User: The target is a DUF866-domain-containing protein from the green algal class Trebouxiophyceae, possibly just one domain of it.

Target sequence: MIVLFIKARLENVAKLSLPEGHTYNLTVKDSTGDDVREGVTVTSSHEEELPGSRGSANFALKWVRDSKHMAYLNVKEITKALKCKGKEKISGSYTADDDGKYVGMVGFECRGLDVTGWQPEDGFIVESTSGARFEDVDLSEKEWMDYDEKLGESVGIYDLEYKLEAVKL

Starting minibinder, 84 residues: MITVKREGNKYTIKVEVENEEPQVLEIEYGKNDNKSASEIVGLPKEATDRIRHLLVVNKEGKLLLFVKYREGDELKSAKLELKQ

This is the structural model for those sequences.
């Protein structure tokens, strides 16, 4: 499973999370070749049947037009913290205690492709330290700031970075 | 140090950092909007490297300016109440 880890600086943020069915903008690579496809949109809310198979996937493609086999990807949302030896925390949400540290947010189970890139977009959920909730937060610039009326202060996310790493469960 | 002058919906923002030339920015703001530095029209490239975010809030007749800026490797904050 390939896990998306994020790292950010937080200002007055208690929790940053991804809602169920969040749409990911991914770069995928042929596992055995040099083919790359950018701008692949994937969500756990979409299912495709795999031809000649009993299974389904959230995203599928053929690297070679006449192939009998699809390469495919399933989103694995993380609702319970995972314990992985020698890896950073994999909890599915980014909290105030995580400030400046990498945290695993979501997994991708892949066959015939690898996830090699991610472009953050909108749809994030932020809860401030006062309990104010911000929906559809846009992190496409790798930063975001808004006003918290209860605090009379700004709330924000800055210096967003990511990495994609294989994790054995 | 950050100072702000308002004329109608236009704001002139002066940013002073010790041992550096002051930077002067002009923005137009119509209501409670937040803006990233990349969304502020006319911002010089050097200003965007130092100013990361600028947010102007109109709350019950008070105007608040929030600025995130970088000084060396540090991300710093400023909060100003703009006078009418």
């Amino acid at each position: 499973m390939i896990v998306l880890f994020i790292k950010a600086r937080l200002e007055n943020v208690a929790k940053l999370s991804l809602p169920e069915g969040h749409t990911y903008n991914l770069t995928v690579k042929d596992s055995t070749g040099d083919d790359v496809r950018e701008g692949v949109t994937v969500t756990s809310s979409h299912e495709e049947e795999l031809p000649g198979s009993r299974g389904s996937a959230n995203f599928a493609l053929k690297w070679v037009r006449d192939s009998k086999h699809m390469a495919y990807l399933n989103v694995k949302e993380i609702t319970k913290a995972l314990k992985c030896k020698g890896k950073e925390k994999i909890s599915g949400s980014y909290t105030a205690d995580d400030d400046g540290k990498y945290v695993g947010m979501v997994g991708f189970e892949c066959r015939g492709l690898d996830v090699t890139g991610w472009q953050p977009e909108d749809g994030f959920i932020v809860e401030s330290t006062s309990g104010a909730r911000f929906e559809d937060v846009d992190l496409s610039e790798k930063e975001w700031m808004d006003y918290d009326e209860k605090l009379g202060e700004s709330v924000g996310i800055y210096d967003l970075e990511y990495k994609l790493e294989a994790v054995k469960l | 140090m950050i100072t702000v002058k308002r004329e109608g919906n236009k704001y002139t923002i002066k940013v002073e950092v010790e041992n550096e030339e002051p930077q002067v920015l002009e923005i137009e703001y119509g209501k409670n909007d937040n803006k990233s530095a990349s969304e502020i029209v006319g911002l010089p490239k050097e200003a965007t490297d130092r100013i990361r975010h600028l947010l102007v809030v109109n709350k019950e007749g008070k105007l608040l300016l929030f600025v995130k800026y970088r000084e060396g490797d540090e991300l710093k904050s400023a909060k100003l109440e703009l006078k009418q």

What is the site like?

Reply: It is mostly strand and rich in acidic residues. It takes in the target's R9 and E11 and much of the stretch from D136 to D159, including M145, Y147 and Y158. All structures and binding effects here come from evaluating computer-built interfaces, not from measurement.

User: Each mutant is built on the best binder so far, the parent sequence, and compared with it. What does H53->Y do?

Reply: Predicted binding is essentially unchanged. Neither the starting binder nor this strand 5 mutant docks convincingly, so there are no reliable contacts to compare. The parent sequence stays.

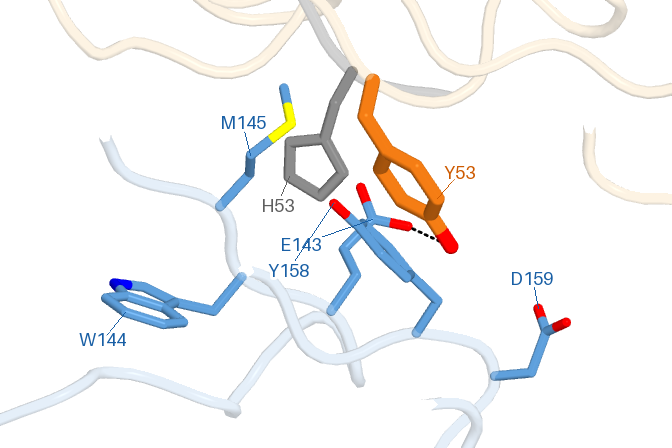
H53->Y near target E143, W144, M145, Y158 and D159, with the old side chain gray, the new one orange and target residues blue. In every panel, a dashed line is a polar contact in that particular model; a bond that most other predictions lack is treated as absent in the text.

User: What about P44->K and E46->K?

Reply: The pair is predicted to boost binding and enters the parent sequence. The binder now has a well-defined pose. On its strand 4, K46 hydrogen-bonds to the backbone of target E141 and rests against E141 and E143, while K44 makes no lasting contact. Reversing a charge beside target glutamates plausibly helps, but removing a proline could also improve the strand.

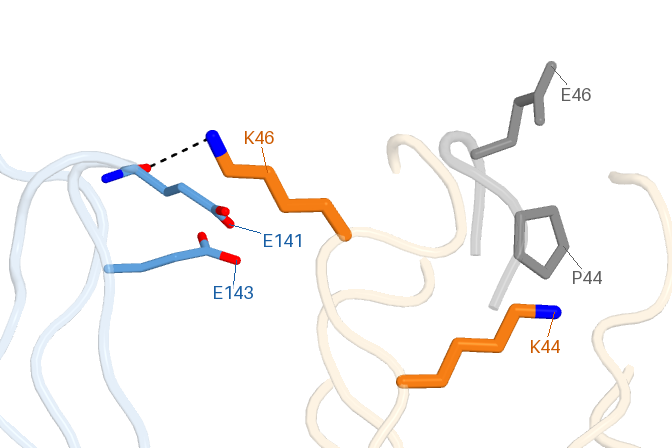
E46->K and P44->K with target E141 and E143, the old binder overlaid on the new pose.

User: And K45->R, K68->Q, E74->D and L75->Q?

Reply: Predicted binding is much weaker, with no dependable pose, so the set is dropped. Binder K45 and E74 only graze the target. On strand 6, however, K68 forms a salt bridge with target E11, and both it and L75 lie against target Y158. Glutamine lacks lysine's charge and leucine's hydrophobicity, making those two mutations the likelier causes.

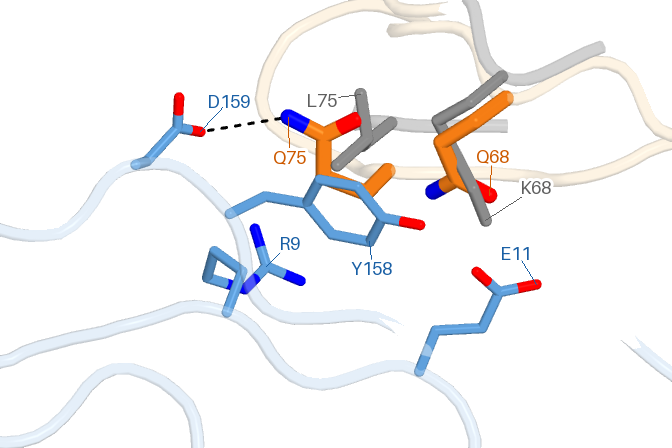
L75->Q and K68->Q with target R9, E11, Y158 and D159.

User: How do R52->K, L55->G, K59->M and K68->T fare?

Reply: They are computed to be strongly unfavorable and are not kept. In the parent sequence, R52 pairs with target E143, L55 touches target M145, loop residue K59 hydrogen-bonds to the target's E149 backbone, and K68 pairs with target E11. The mutant has no settled pose. Glycine may loosen strand 5, and threonine cannot supply a salt bridge, but the effects cannot be separated.

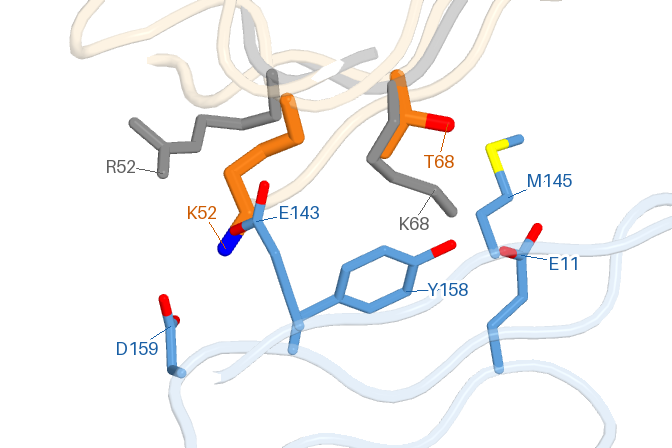
K68->T and R52->K with target E11, E143, M145, Y158 and D159, the mutant overlaid on the parent's pose.

User: What happens with K46->E and K79->V?

Reply: This mutant is predicted to bind far more weakly and is discarded. It no longer docks reliably. Position 46 turns acidic again beside target E141 and E143. Valine on strand 7 cannot reproduce K79's salt bridge to target E153 or a lysine's hydrogen bond to the target's G152 backbone. Both losses probably matter on so acidic a surface.

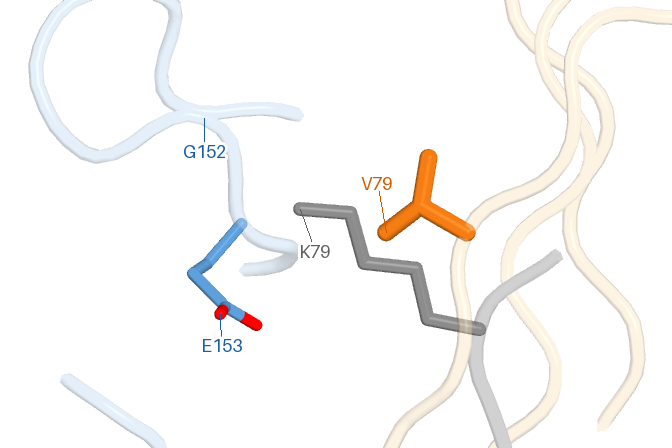
K79->V with target G152 and E153.

User: Suppose K46->E comes with E18->K, E60->D and R70->Y.

Reply: That is expected to reduce affinity, so the parent sequence stands. A pose survives, with binder E46 close to the like-charged target E141 and E143, a likely penalty. On strand 6, Y70 replaces arginine's salt bridge to target D159 with hydrogen bonds and packing against target R9 and D159. Loop positions 18 and 60 stay off the interface. The milder loss hints that K79->V contributes to the previous result, although these companions might compensate.

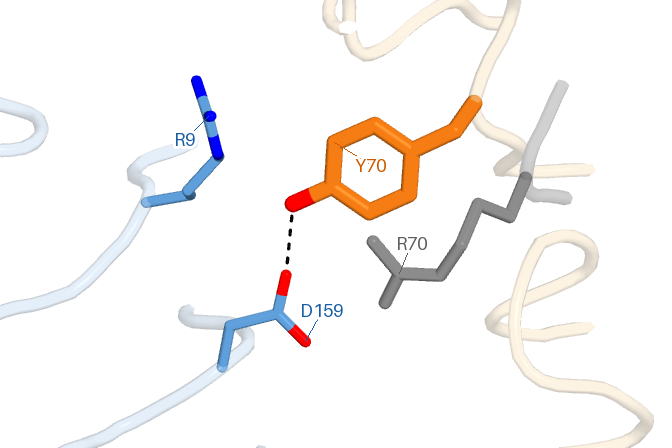
R70->Y with target R9 and D159.

User: What of L55->K, V57->A, R70->T and S77->A?

Reply: They are predicted to diminish binding sharply, and none is retained. The binder's L55 and V57 on strand 5 cover target M145 and Y147, R70 pairs with target D159, and S77 just brushes target E11. No clear pose remains. Stripping hydrophobic cover while removing a positive charge may be too much at once.

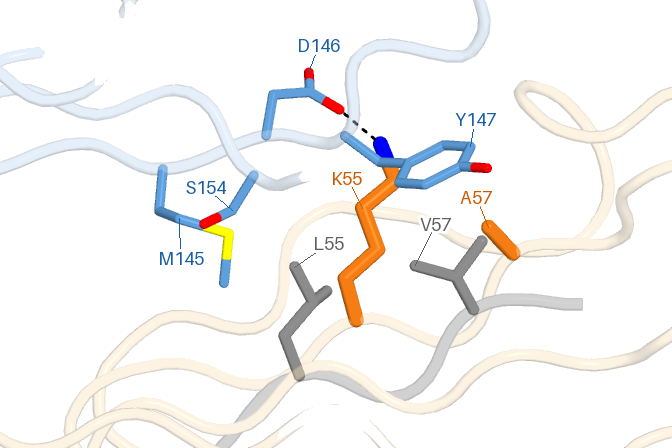
L55->K and V57->A with target M145, D146, Y147 and S154.

User: And K45->F, H53->R, V57->N and E74->T?

Reply: Predicted binding is far weaker, with the docking uncertain, and the parent sequence is unchanged. Binder H53 hydrogen-bonds to target E143 and leans on M145, while V57 meets target Y147. K45 and E74 are marginal contacts. Polar asparagine may suit the strand and the aromatic neighbor poorly, though no single mutation can be blamed.

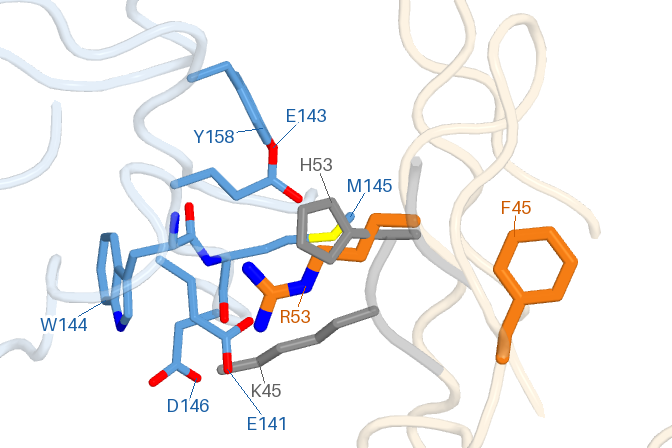
H53->R and K45->F with target E141, E143, W144, M145, D146 and Y158, the mutant overlaid on the parent's pose.

User: What do S38->A and R70->E do?

Reply: They are computed to be about neutral and are not adopted. Loop residue A38 keeps serine's contact with target E149, adds a backbone hydrogen bond to it and reaches target Y147. Position 70 lies between opposite target charges: arginine pairs with D159 near the repelling R9, and glutamate does the reverse. That trade may roughly cancel.

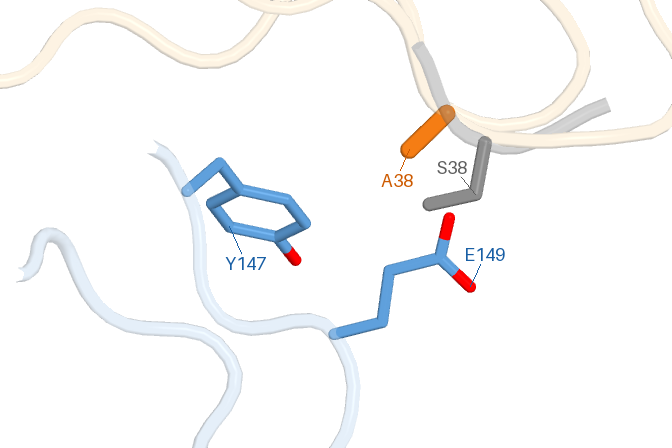
S38->A with target Y147 and E149.

User: How about N58->D alone?

Reply: It is computed to be favorable and joins the parent sequence. The contacts do not explain why. Neither side chain at this strand 5 position steadily touches the target, and binder K46 even loses its packing against target E141.

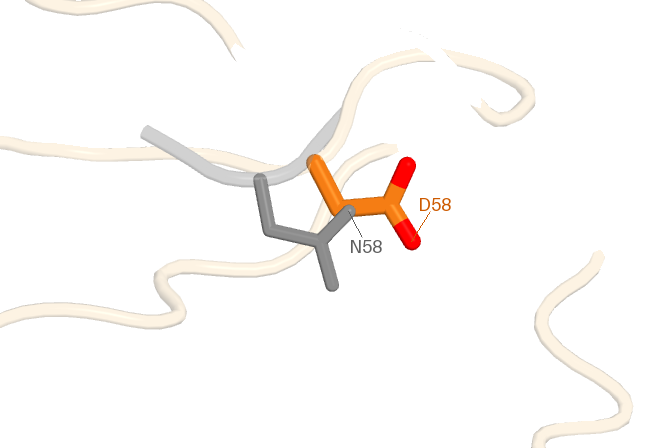
N58->D, with no target residue close enough to draw.

User: And S38->N with K44->G?

Reply: The mutant is predicted to bind more weakly and is set aside. In the current pose, binder S38 nestles against target Y147 and E149. Asparagine keeps the backbone hydrogen bond to E149 but loses that packing. Position 44 has no stable contact either way, though glycine could make strand 4 too flexible.

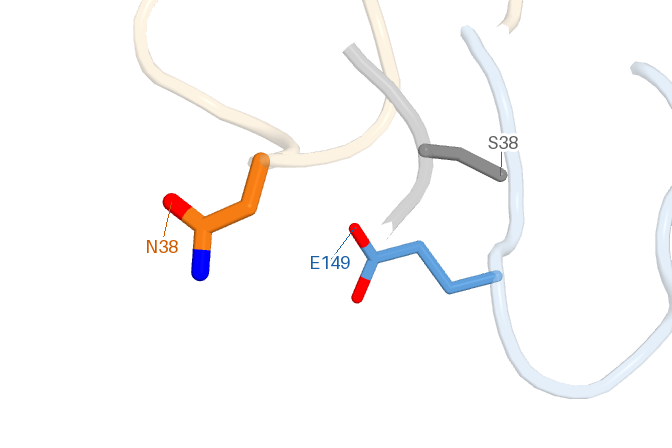
S38->N with target E149, the old binder overlaid on the new pose.

User: What about V17->L, K35->Q, K44->Y and H53->A?

Reply: Together they are expected to enhance affinity, and all four carry forward. Binder Y44 now hydrogen-bonds to target E143 and lies against M145, while A53 gives up histidine's contacts with target E143, W144 and M145. The tyrosine may be taking over the histidine's role. Binder L54 also replaces L55 against target M145 and D146. Loop positions 17 and 35 make no steady contact, and no mutation can claim the gain alone.

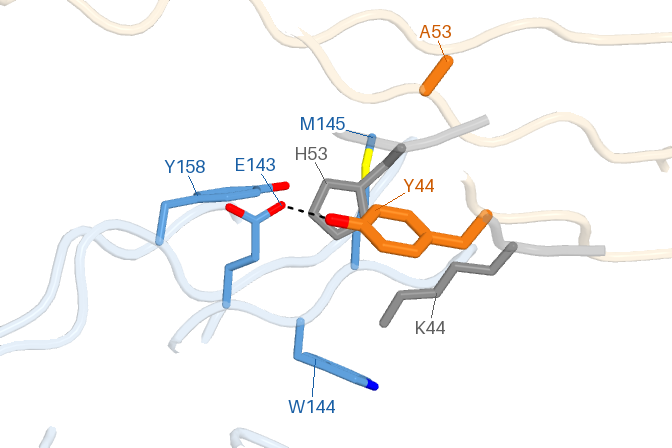
H53->A and K44->Y with target E143, W144, M145 and Y158.

User: How do D58->F and L75->W compare?

Reply: Predicted binding is weaker, so neither is kept. Binder D58 touches target Y147 in this parent's pose, as does F58. On strand 7, W75 keeps leucine's contact with target Y158 and adds packing and a hydrogen bond to D159, while binder K59 loses target E149. The contacts give no clear cause, but added bulk brings no net predicted benefit.

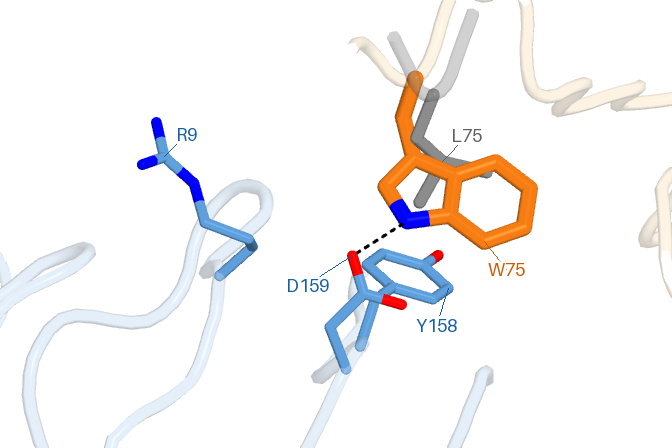
L75->W with target R9, Y158 and D159.

User: And K46->Y with K59->A?

Reply: These are computed to be unfavorable and are left out. Binder K46 has a salt bridge to target E143 and K59 rests on target E149, whereas neither replacement holds a contact. New salt bridges from binder K45 to target D146 and binder R52 to target E141 apparently do not compensate. Lysine seems better matched to these acidic neighbors.

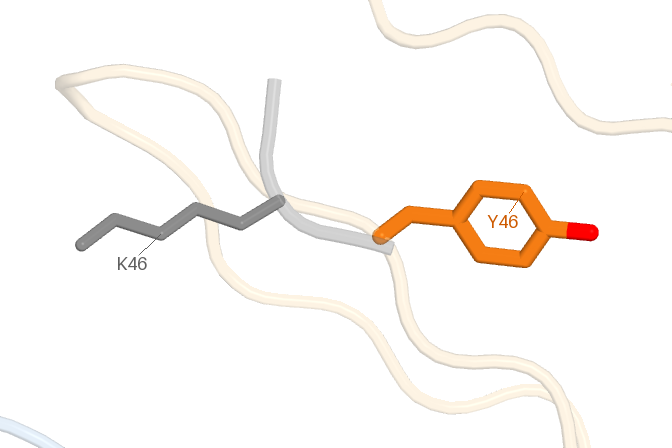
K46->Y, the old binder overlaid on the new pose, with no target residue close enough to draw.

User: What follows from Y44->E, L54->F, F66->R and K68->R?

Reply: They are expected to reduce affinity greatly and are rejected. No trustworthy pose remains. Binder L54 and F66 both lie against target M145 and Y147, so a larger ring and a charged arginine may disrupt that hydrophobic patch. Glutamate at 44 would put negative charge near target E143. Arginine at 68 keeps the charge that pairs with target E11, but its own effect is unknown.

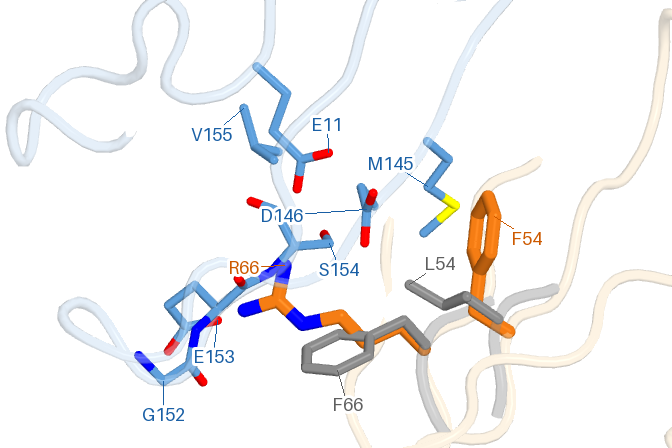
F66->R and L54->F with target E11, M145, D146, G152, E153, S154 and V155, the mutant overlaid on the parent's pose.

User: What does L64->F do by itself?

Reply: Predicted binding is about the same, and leucine stays. On strand 6 it touches target Y147, while phenylalanine makes no persistent contact. That contact therefore seems dispensable, perhaps because other binder residues also cover Y147.

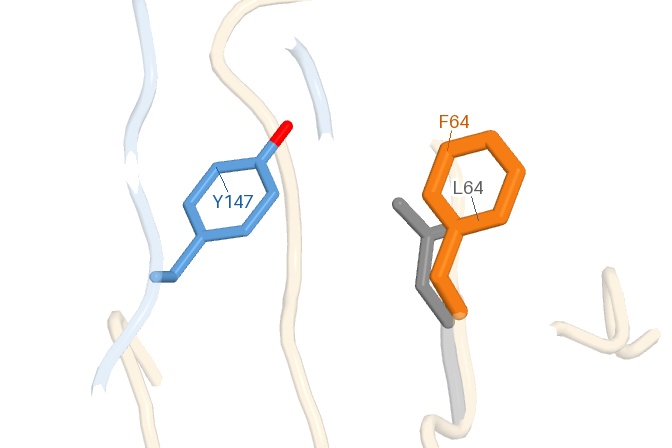
L64->F with target Y147.

User: And I40->K with L43->A?

Reply: The mutant is predicted to bind more tightly and becomes the parent sequence. Loop residue I40 only skims target Y147, whereas K40 lies along target E149 and forms a salt bridge with it. Nearby, binder N34 and S36 gain hydrogen bonds to the backbone of target M145 and D138, respectively. Position 43 makes no steady contact in either form. The new charge pair is a plausible cause, though alanine could help the loop settle.

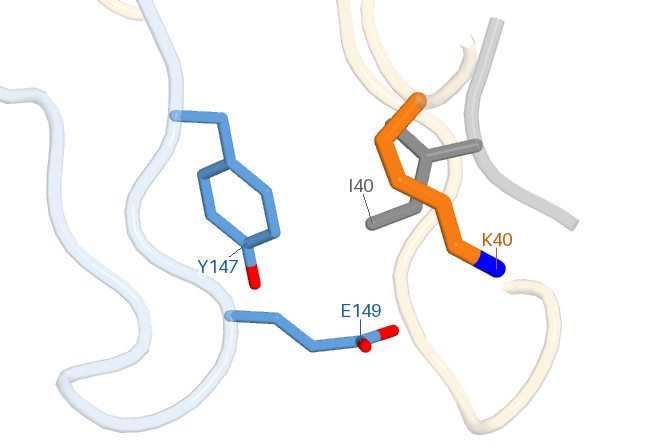
I40->K with target Y147 and E149.

User: What about Y44->F?

Reply: It leaves predicted binding virtually unchanged, so tyrosine stays. Phenylalanine keeps the contact with target M145 but loses the hydrogen bond to target E143, suggesting that the hydroxyl adds little.

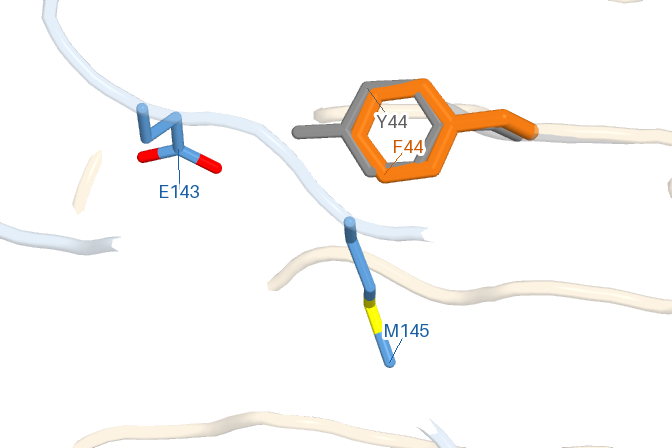
Y44->F with target E143 and M145.

User: Which design is best overall, and what does this target want?

Reply: The best carries V17->L, K35->Q, I40->K, L43->A, P44->Y, E46->K, H53->A and N58->D. Its predicted binding is far stronger than the starting binder's, and its modelled interface is well defined.

Final sequence: MITVKREGNKYTIKVELENEEPQVLEIEYGKNDNQSASEKVGAYKKATDRIRALLVVDKEGKLLLFVKYREGDELKSAKLELKQ

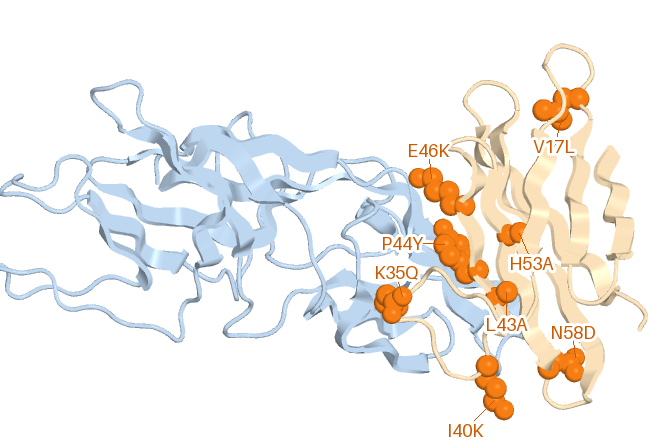
The final complex, with the target pale blue, the binder pale orange and side chains that differ from the start as orange spheres.

The predictions favor a hydrophobic center surrounded by positive charges. Binder L54, V56 and F66 cover target Y147, L54 and an aromatic residue at 44 meet target M145, and L75 rests on target Y158. Around them, binder K46 and R52 pair with target E143, K40 with E149, K68 with E11 and K79 with E153, while K59 lies against E149. The binder's loop adds hydrogen bonds from N34, S36 and S38 to target M145, D138 and D146, respectively.

There is some latitude: tyrosine or phenylalanine at 44, leucine or phenylalanine at 64, and apparently either charge at 70. Aspartate is favored over asparagine at 58, for unclear reasons. The predictions argue against acidic residues facing target E141 and E143, removing the lysines at 46, 68 or 79, and putting charge, glycine or extra bulk into the central strand positions 54, 55 and 66. Those cautions come from mutants with several changes, so they are firmer as a pattern than for any single position.